# Mutations in an antibody Fv modelled against a Paracoccaceae carrier domain-containing protein

Target, a carrier domain-containing protein from Paracoccaceae: MTTADEIEARILDLLSAKVKSETAVTRETNIVADTGLDSVSVMDFVLELEDEFDINIPLDRIAEVKTVADLAKAVQDLGKTS

Starting Fv, with VH and VL each numbered sequentially: VH: EVQLQQSGPELVKPGASVKMSCKASGYILFLGAINWVKQSHGKSLEWIGRIEAEDDEAFYNQKFKGKATLTVDKSSRTAHMELRSLTSADSALYFCVRKKNTRRRFNYYWGQGTTVTVSS VL: DILLTQSPAILSVSPGERVSFSCRASQSISNYLHWYQQRTNGSPRLVIKYASQLNSGIPSRFSGSGSGTDFTLSINSVESEDIADYYCQQDLDIELTFGGGTKLEIK

All structures and effects described here are computed predictions, and none rests on a binding measurement.

## Trial 1: VH R105K

With VH R105K, predicted association with the target seems to hold. In CDR-H3, R105 lies against target D51 and forms a salt bridge with it. Lysine keeps the contact without the bridge, which suggests that this ion pair contributes little. The starting design remains the reference.

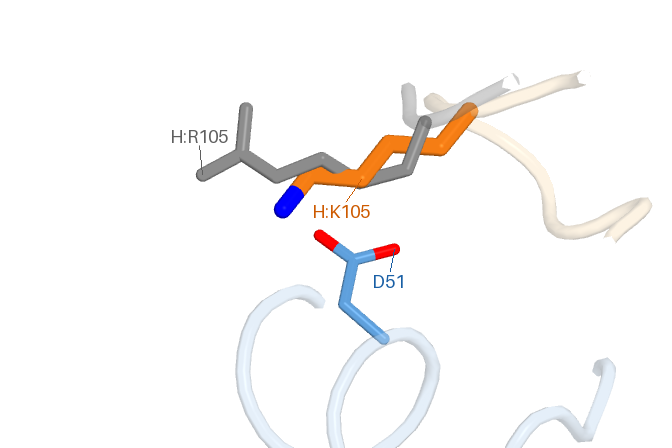
VH R105K beside target D51, with the old side chain in gray, the new one in orange and target residues in blue. Only one of the repeated predictions is pictured each time, with dashes for its possible hydrogen bonds; only those that persist from model to model count as bonds in the text.

## Trial 2: VH F30I/T102I

The VH F30I/T102I variant is predicted to lose much of its affinity. In the reference, F30 of CDR-H1 rests on target F53 and G79, while T102 of CDR-H3 hydrogen-bonds to target D51 and touches D54. The variant cannot be placed reliably on the target. Isoleucine removes an aromatic ring at one site and a hydroxyl at the other, and either loss could be responsible. Neither mutation is kept.

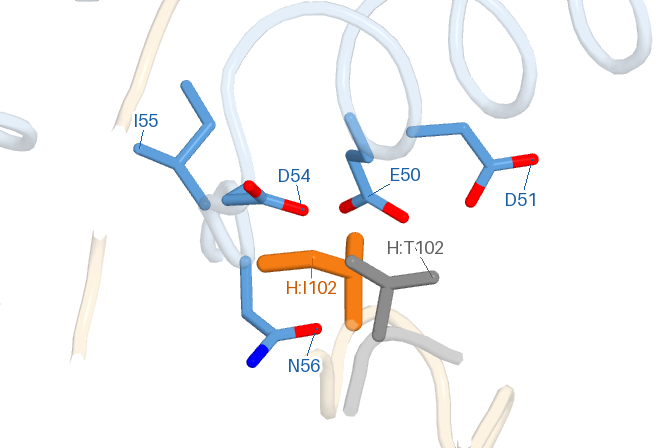
VH T102I, overlaid on the reference pose, near target E50, D51 and D54.

## Trial 3: VH G26S

VH G26S is predicted to give a far poorer binder than the reference. G26, in CDR-H1, has no persistent contact with the target, and the variant has no dependable pose, so contacts do not explain the result. The loop may need a backbone conformation that glycine adopts more easily. G26 is retained.

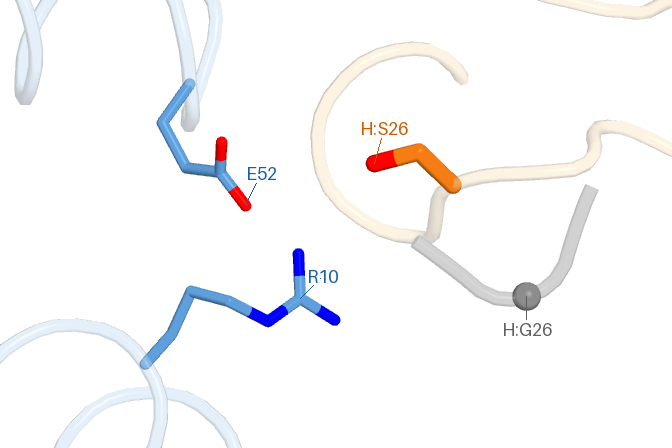
VH G26S, overlaid on the reference pose, with target R10 and E52.

## Trial 4: VH L29W/F30W

The predicted binding call for VH L29W/F30W is a gain. L29 lies against target E6, I7 and F53; W29 keeps these neighbours, reaches R10 and hydrogen-bonds to E52. Where F30 rested on target F53 and G79, W30 contacts I7, Q76 and G79 and hydrogen-bonds to the F53 backbone.

The larger indole rings probably cover more of this partly hydrophobic helical surface, while their NH groups can serve its polar atoms. Their separate contributions are unresolved. This variant becomes the reference.

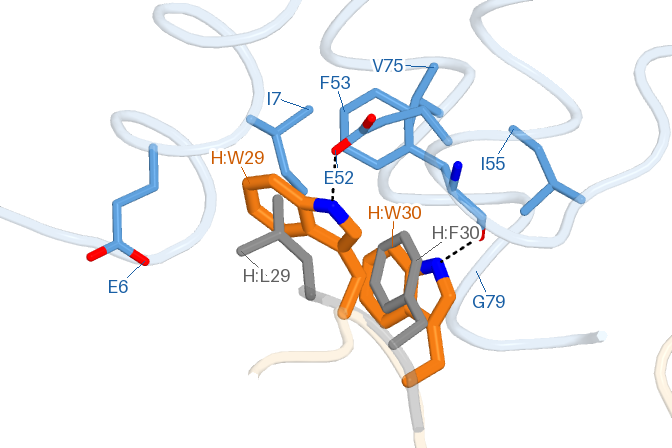
VH L29W/F30W among target E6, I7, E52, F53 and G79.

## Trial 5: VH R98H/R103K

With VH R98H/R103K, modelled association seems to deteriorate sharply. In CDR-H3, the salt bridge from R98 to target D54 becomes a hydrogen bond from H98. K103 reproduces the contacts of R103: packing against target L47 and E50, a salt bridge with E50, and hydrogen bonds to N56 and the I57 backbone.

In CDR-H1, VH Y27 gains contact with target R10, but W29 loses it, and both tryptophans lose their hydrogen bonds. The lost charge pair at VH 98 is a plausible cause, although R103K may contribute. The reference is unchanged.

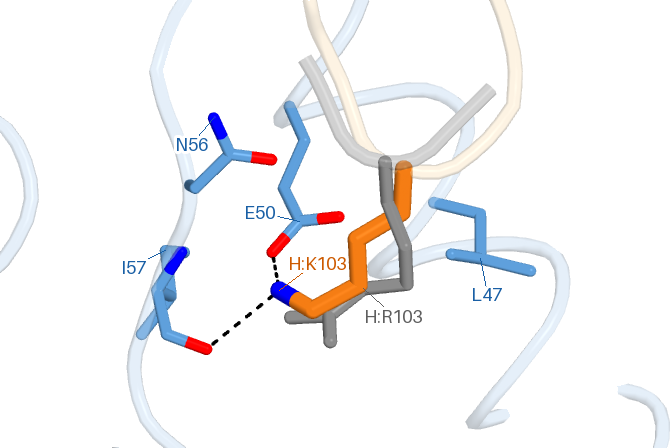
VH R103K with target L47, E50, N56 and I57.

## Trial 6: VH W29R/R103S

The VH W29R/R103S variant suffers a large loss of predicted affinity, and its placement is uncertain. Arginine replaces the ring that covers target I7 and F53 and would bring a positive charge near target R10. Serine is probably too short to span target L47 and E50 as VH R103 does, and cannot form a salt bridge. Either change could account for the loss, and both are discarded.

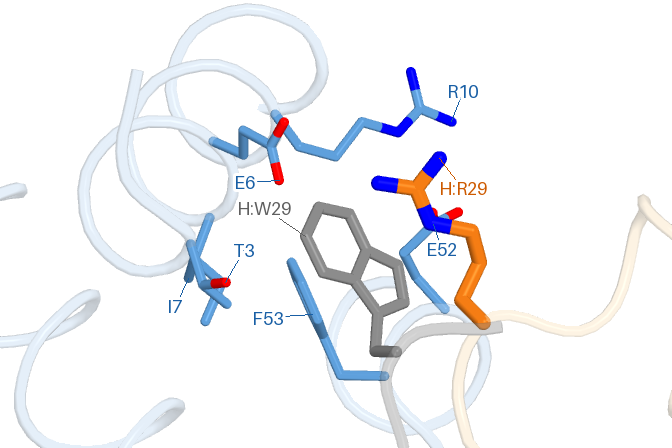
VH W29R, overlaid on the reference pose, near target E6, I7, R10, E52 and F53.

## Trial 7: VH R98W

VH R98W is expected to make a much poorer binder than the reference. R98 forms a salt bridge with target D54, whereas the tryptophan variant yields no trustworthy pose. This single mutation shows that the position matters in the model, probably because a bulky, neutral ring cannot replace the charge pair. R98 stays.

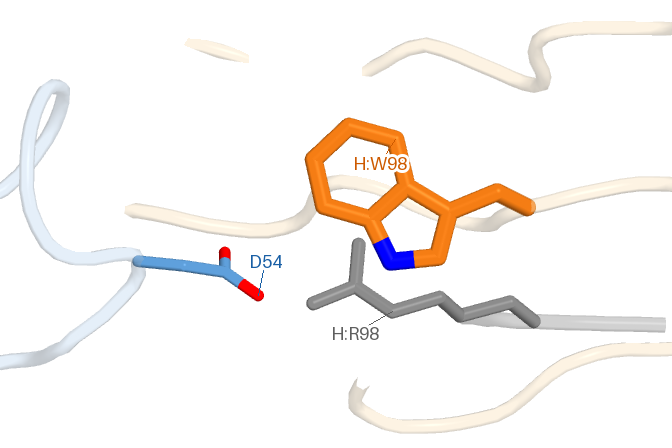
VH R98W beside target D54.

## Trial 8: VH W30D

The computed binding call for VH W30D is a large loss. W30 covers target I7, Q76 and G79 and hydrogen-bonds to the F53 backbone; with aspartate, no pose is well defined. A short, charged side chain presumably leaves this patch uncovered and may be repelled by the acidic target. W30 is retained.

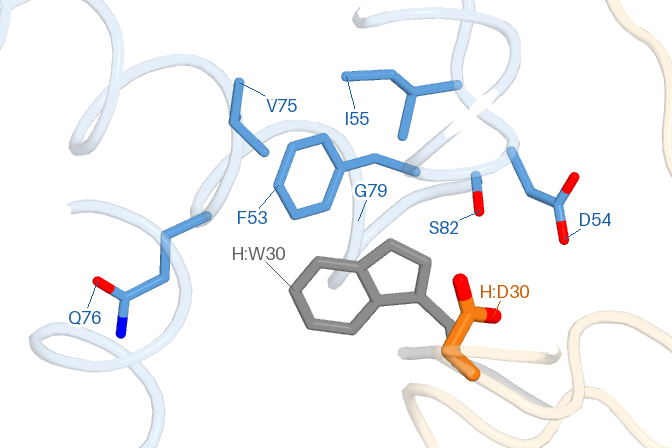
VH W30D, overlaid on the reference pose, near target F53, V75, Q76 and G79.

## Trial 9: VH T102S

With VH T102S, predicted association seems to improve. Serine preserves the hydrogen bond to target D51, gains contact with E50, and trades packing against D54 for a backbone hydrogen bond to it. Nearby, VH N101 comes to rest on target I55, while hydrogen bonds from the VH N101 and R103 backbones to target N56, and from VH K100 to the target D51 backbone, disappear.

Removing the methyl group may let the loop settle differently while keeping its hydroxyl, although this mixed exchange of contacts does not fully explain the gain. The variant becomes the reference.

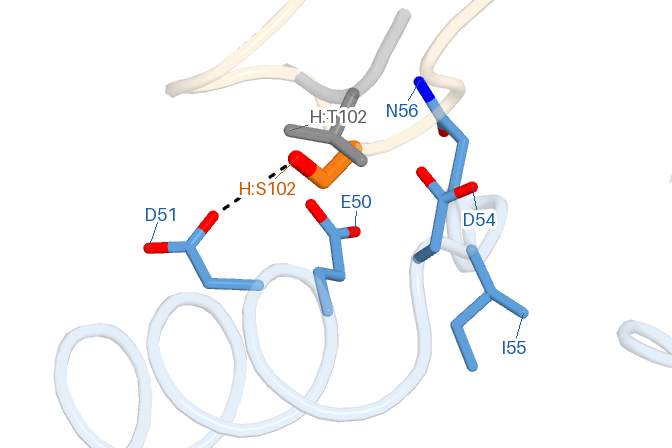
VH T102S with target E50, D51, D54, I55 and N56.

## Trial 10: VH R98K/N101T

The VH R98K/N101T variant loses predicted affinity. K98 makes no lasting target contact, so the salt bridge to target D54 is lost. T101 gives up the contact of N101 with target I55 but adds hydrogen bonds to D54 and N56. VH S102 also gains contact with target D54, and the VH R103 backbone bonds to N56 again.

The added contacts evidently do not compensate. Positive charge alone may be insufficient at VH 98, though the mutations are not separated here. Neither is kept.

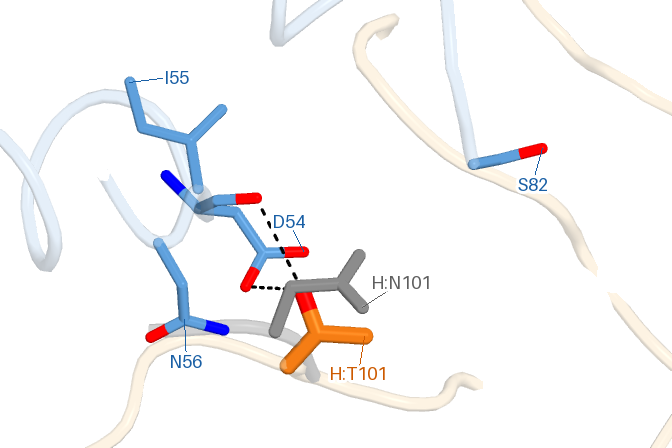
VH N101T with target D54, I55, N56 and S82.

## Trial 11: VH R103Y

VH R103Y is predicted to bind far more weakly than the reference. R103 lies along target L47 and E50, pairs with the E50 charge, and hydrogen-bonds to N56 and the I57 backbone. Y103 makes only a backbone hydrogen bond to N56. The pose shifts, with VH N101 leaving target I55 and VH S102 leaving E50 and D51, although they find new contacts with N56 and D54, respectively. A long, flexible cation thus appears to anchor this loop in a way tyrosine cannot. R103 stays.

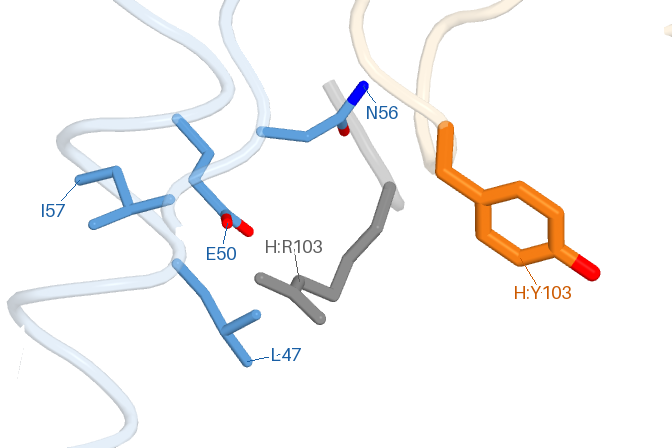
VH R103Y with target L47, E50, N56 and I57.

## Trial 12: VH R98H/R103H

The modelled binding call for VH R98H/R103H is a large loss. The arginines form salt bridges with target D54 and E50, respectively, and the variant has no reliable placement. Histidine is shorter and mostly uncharged at neutral pH, so it probably sustains neither bridge. The reference is unchanged.

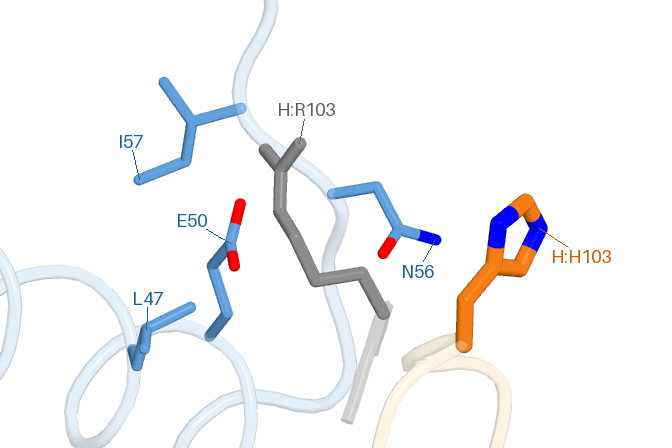
VH R103H with target L47, E50, N56 and I57.

## Trial 13: VH S102E/R105Y

With VH S102E/R105Y, computed association seems to deteriorate severely, and the pose becomes uncertain. Glutamate would put a negative charge where S102 sits among target E50, D51 and D54, while tyrosine removes the salt bridge from R105 to D51. Because that bridge appears dispensable in trial 1, repulsion at VH 102 is the likelier cause, but the bulk of tyrosine may also matter. Both mutations are discarded.

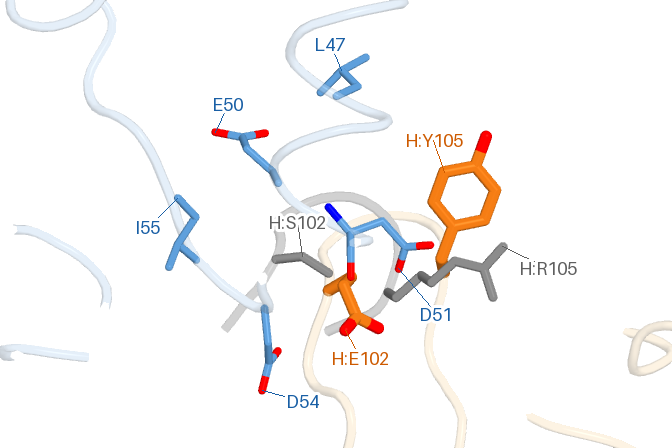
VH S102E/R105Y with target L47, E50, D51, D54 and I55.

## Trial 14: VH N101Y

The VH N101Y variant gains predicted affinity. Like asparagine, tyrosine bonds through its backbone to target D54 and lies against I55, but it also reaches the C-terminal S82. The ring probably adds buried surface while preserving the backbone interaction. This variant becomes the reference.

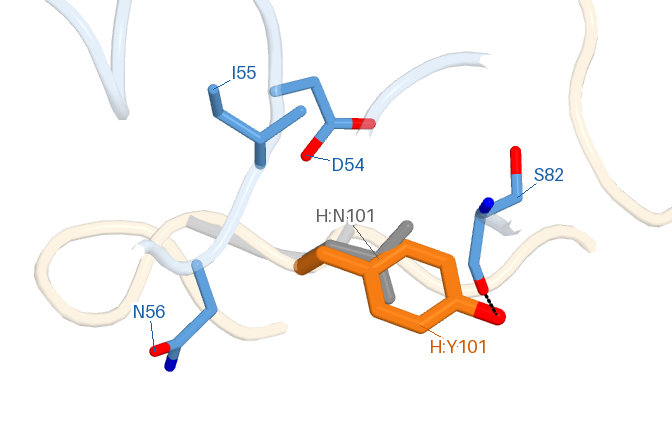
VH N101Y with target D54, I55, N56 and S82.

## Trial 15: VH Y101F/R105L

VH Y101F/R105L is predicted to be on par with the reference. F101 keeps the contacts of tyrosine with target D54, I55 and S82. L105 still touches target D51 without a salt bridge, and the VH R103 backbone loses a hydrogen bond to target E50. Unless opposing effects cancel, neither the hydroxyl at VH 101 nor the charge at VH 105 is essential. The reference stays as it is.

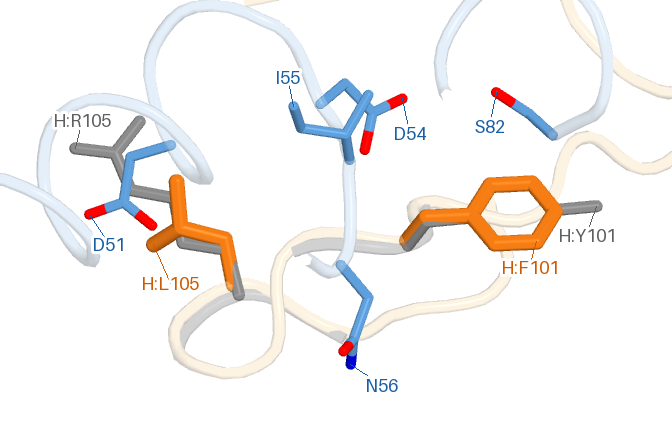
VH Y101F/R105L with target D51, D54, I55 and S82.

## Trial 16: VH G32K/R105K

The predicted binding call for VH G32K/R105K is a gain. G32, in CDR-H1, only grazes target S82, whereas K32 hydrogen-bonds to the backbone of target L78 and T81. Its ammonium group plausibly suits the carbonyls exposed at the end of this helix. The VH A33 backbone and VH E52 of CDR-H2 gain hydrogen bonds to target S82, and VH W30 gains contact with target Q76.

K105 touches target D51 without a salt bridge, and VH R104 loses its packing against that residue. Since R105K alone is neutral in the starting design, G32K is the likelier source of the gain. Both mutations enter the reference.

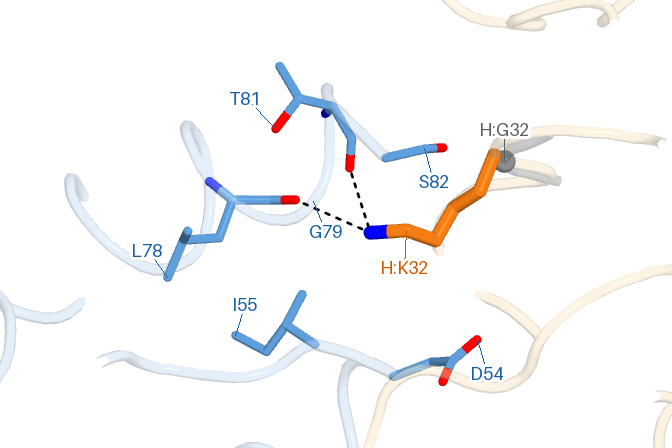
VH G32K with target L78, G79, T81 and S82.

## Trial 17: VH R98H/S102N

With VH R98H/S102N, predicted association seems to deteriorate greatly. H98 has no stable contact in place of the salt bridge to target D54. N102 loses the serine's hydrogen bond to target D51, instead bonding to the E50 and I55 backbone and lying against D54.

VH K32 turns from target L78 to form a salt bridge with D54, while VH Y27 and W30 lose contacts with target E52 and Q76, respectively. Recruiting K32 apparently does not make up for R98, though the larger residue at VH 102 may share responsibility. Neither mutation is kept.

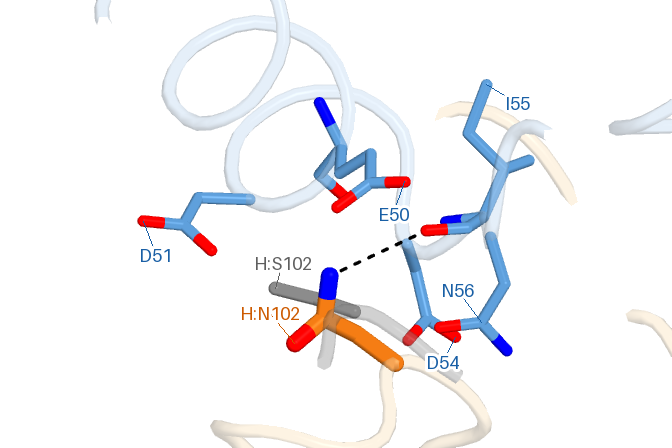
VH S102N with target E50, D51, D54, I55 and N56.

## Final design and target preferences

The best design overall is that of trial 16, carrying VH L29W/F30W/G32K/N101Y/T102S/R105K with VL unchanged. It is predicted to bind far better than the starting Fv, and its interface is modelled with confidence.

Final sequence: VH: EVQLQQSGPELVKPGASVKMSCKASGYIWWLKAINWVKQSHGKSLEWIGRIEAEDDEAFYNQKFKGKATLTVDKSSRTAHMELRSLTSADSALYFCVRKKYSRRKFNYYWGQGTTVTVSS VL: DILLTQSPAILSVSPGERVSFSCRASQSISNYLHWYQQRTNGSPRLVIKYASQLNSGIPSRFSGSGSGTDFTLSINSVESEDIADYYCQQDLDIELTFGGGTKLEIK

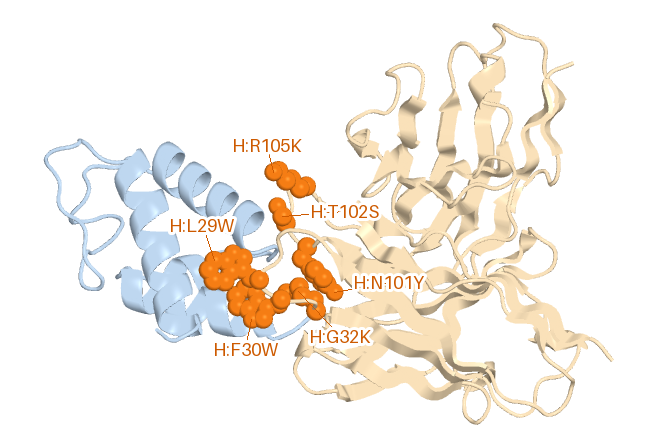
The final complex, with the target in pale blue, the binder in pale orange and side chains that differ from the start as orange spheres.

In CDR-H1, the predictions favor large aromatic side chains at VH 29 and 30, with the tryptophan pair covering the surface around target I7, F53 and G79. They also appear to favor lysine at VH 32, donating hydrogen bonds to the backbone near the target's C-terminus.

In CDR-H3, they favor arginine at VH 98 for target D54 and at VH 103 for target E50; every variant replacing either has weaker predicted binding. VH R104 bridges target D44 and D51, but its importance is untested. VH 101 suits an aromatic ring against target I55 and S82, and VH 102 suits a small hydroxyl-bearing residue beside target D51. VH 105 is more permissive, accepting arginine, lysine and apparently leucine.

The predictions argue against replacing VH G26 with serine, placing aspartate at VH 30, or putting aromatic rings at VH 98 or 103. Larger or acidic residues at VH 102 and arginine at VH 29 also look unfavorable, although these occur only alongside other mutations.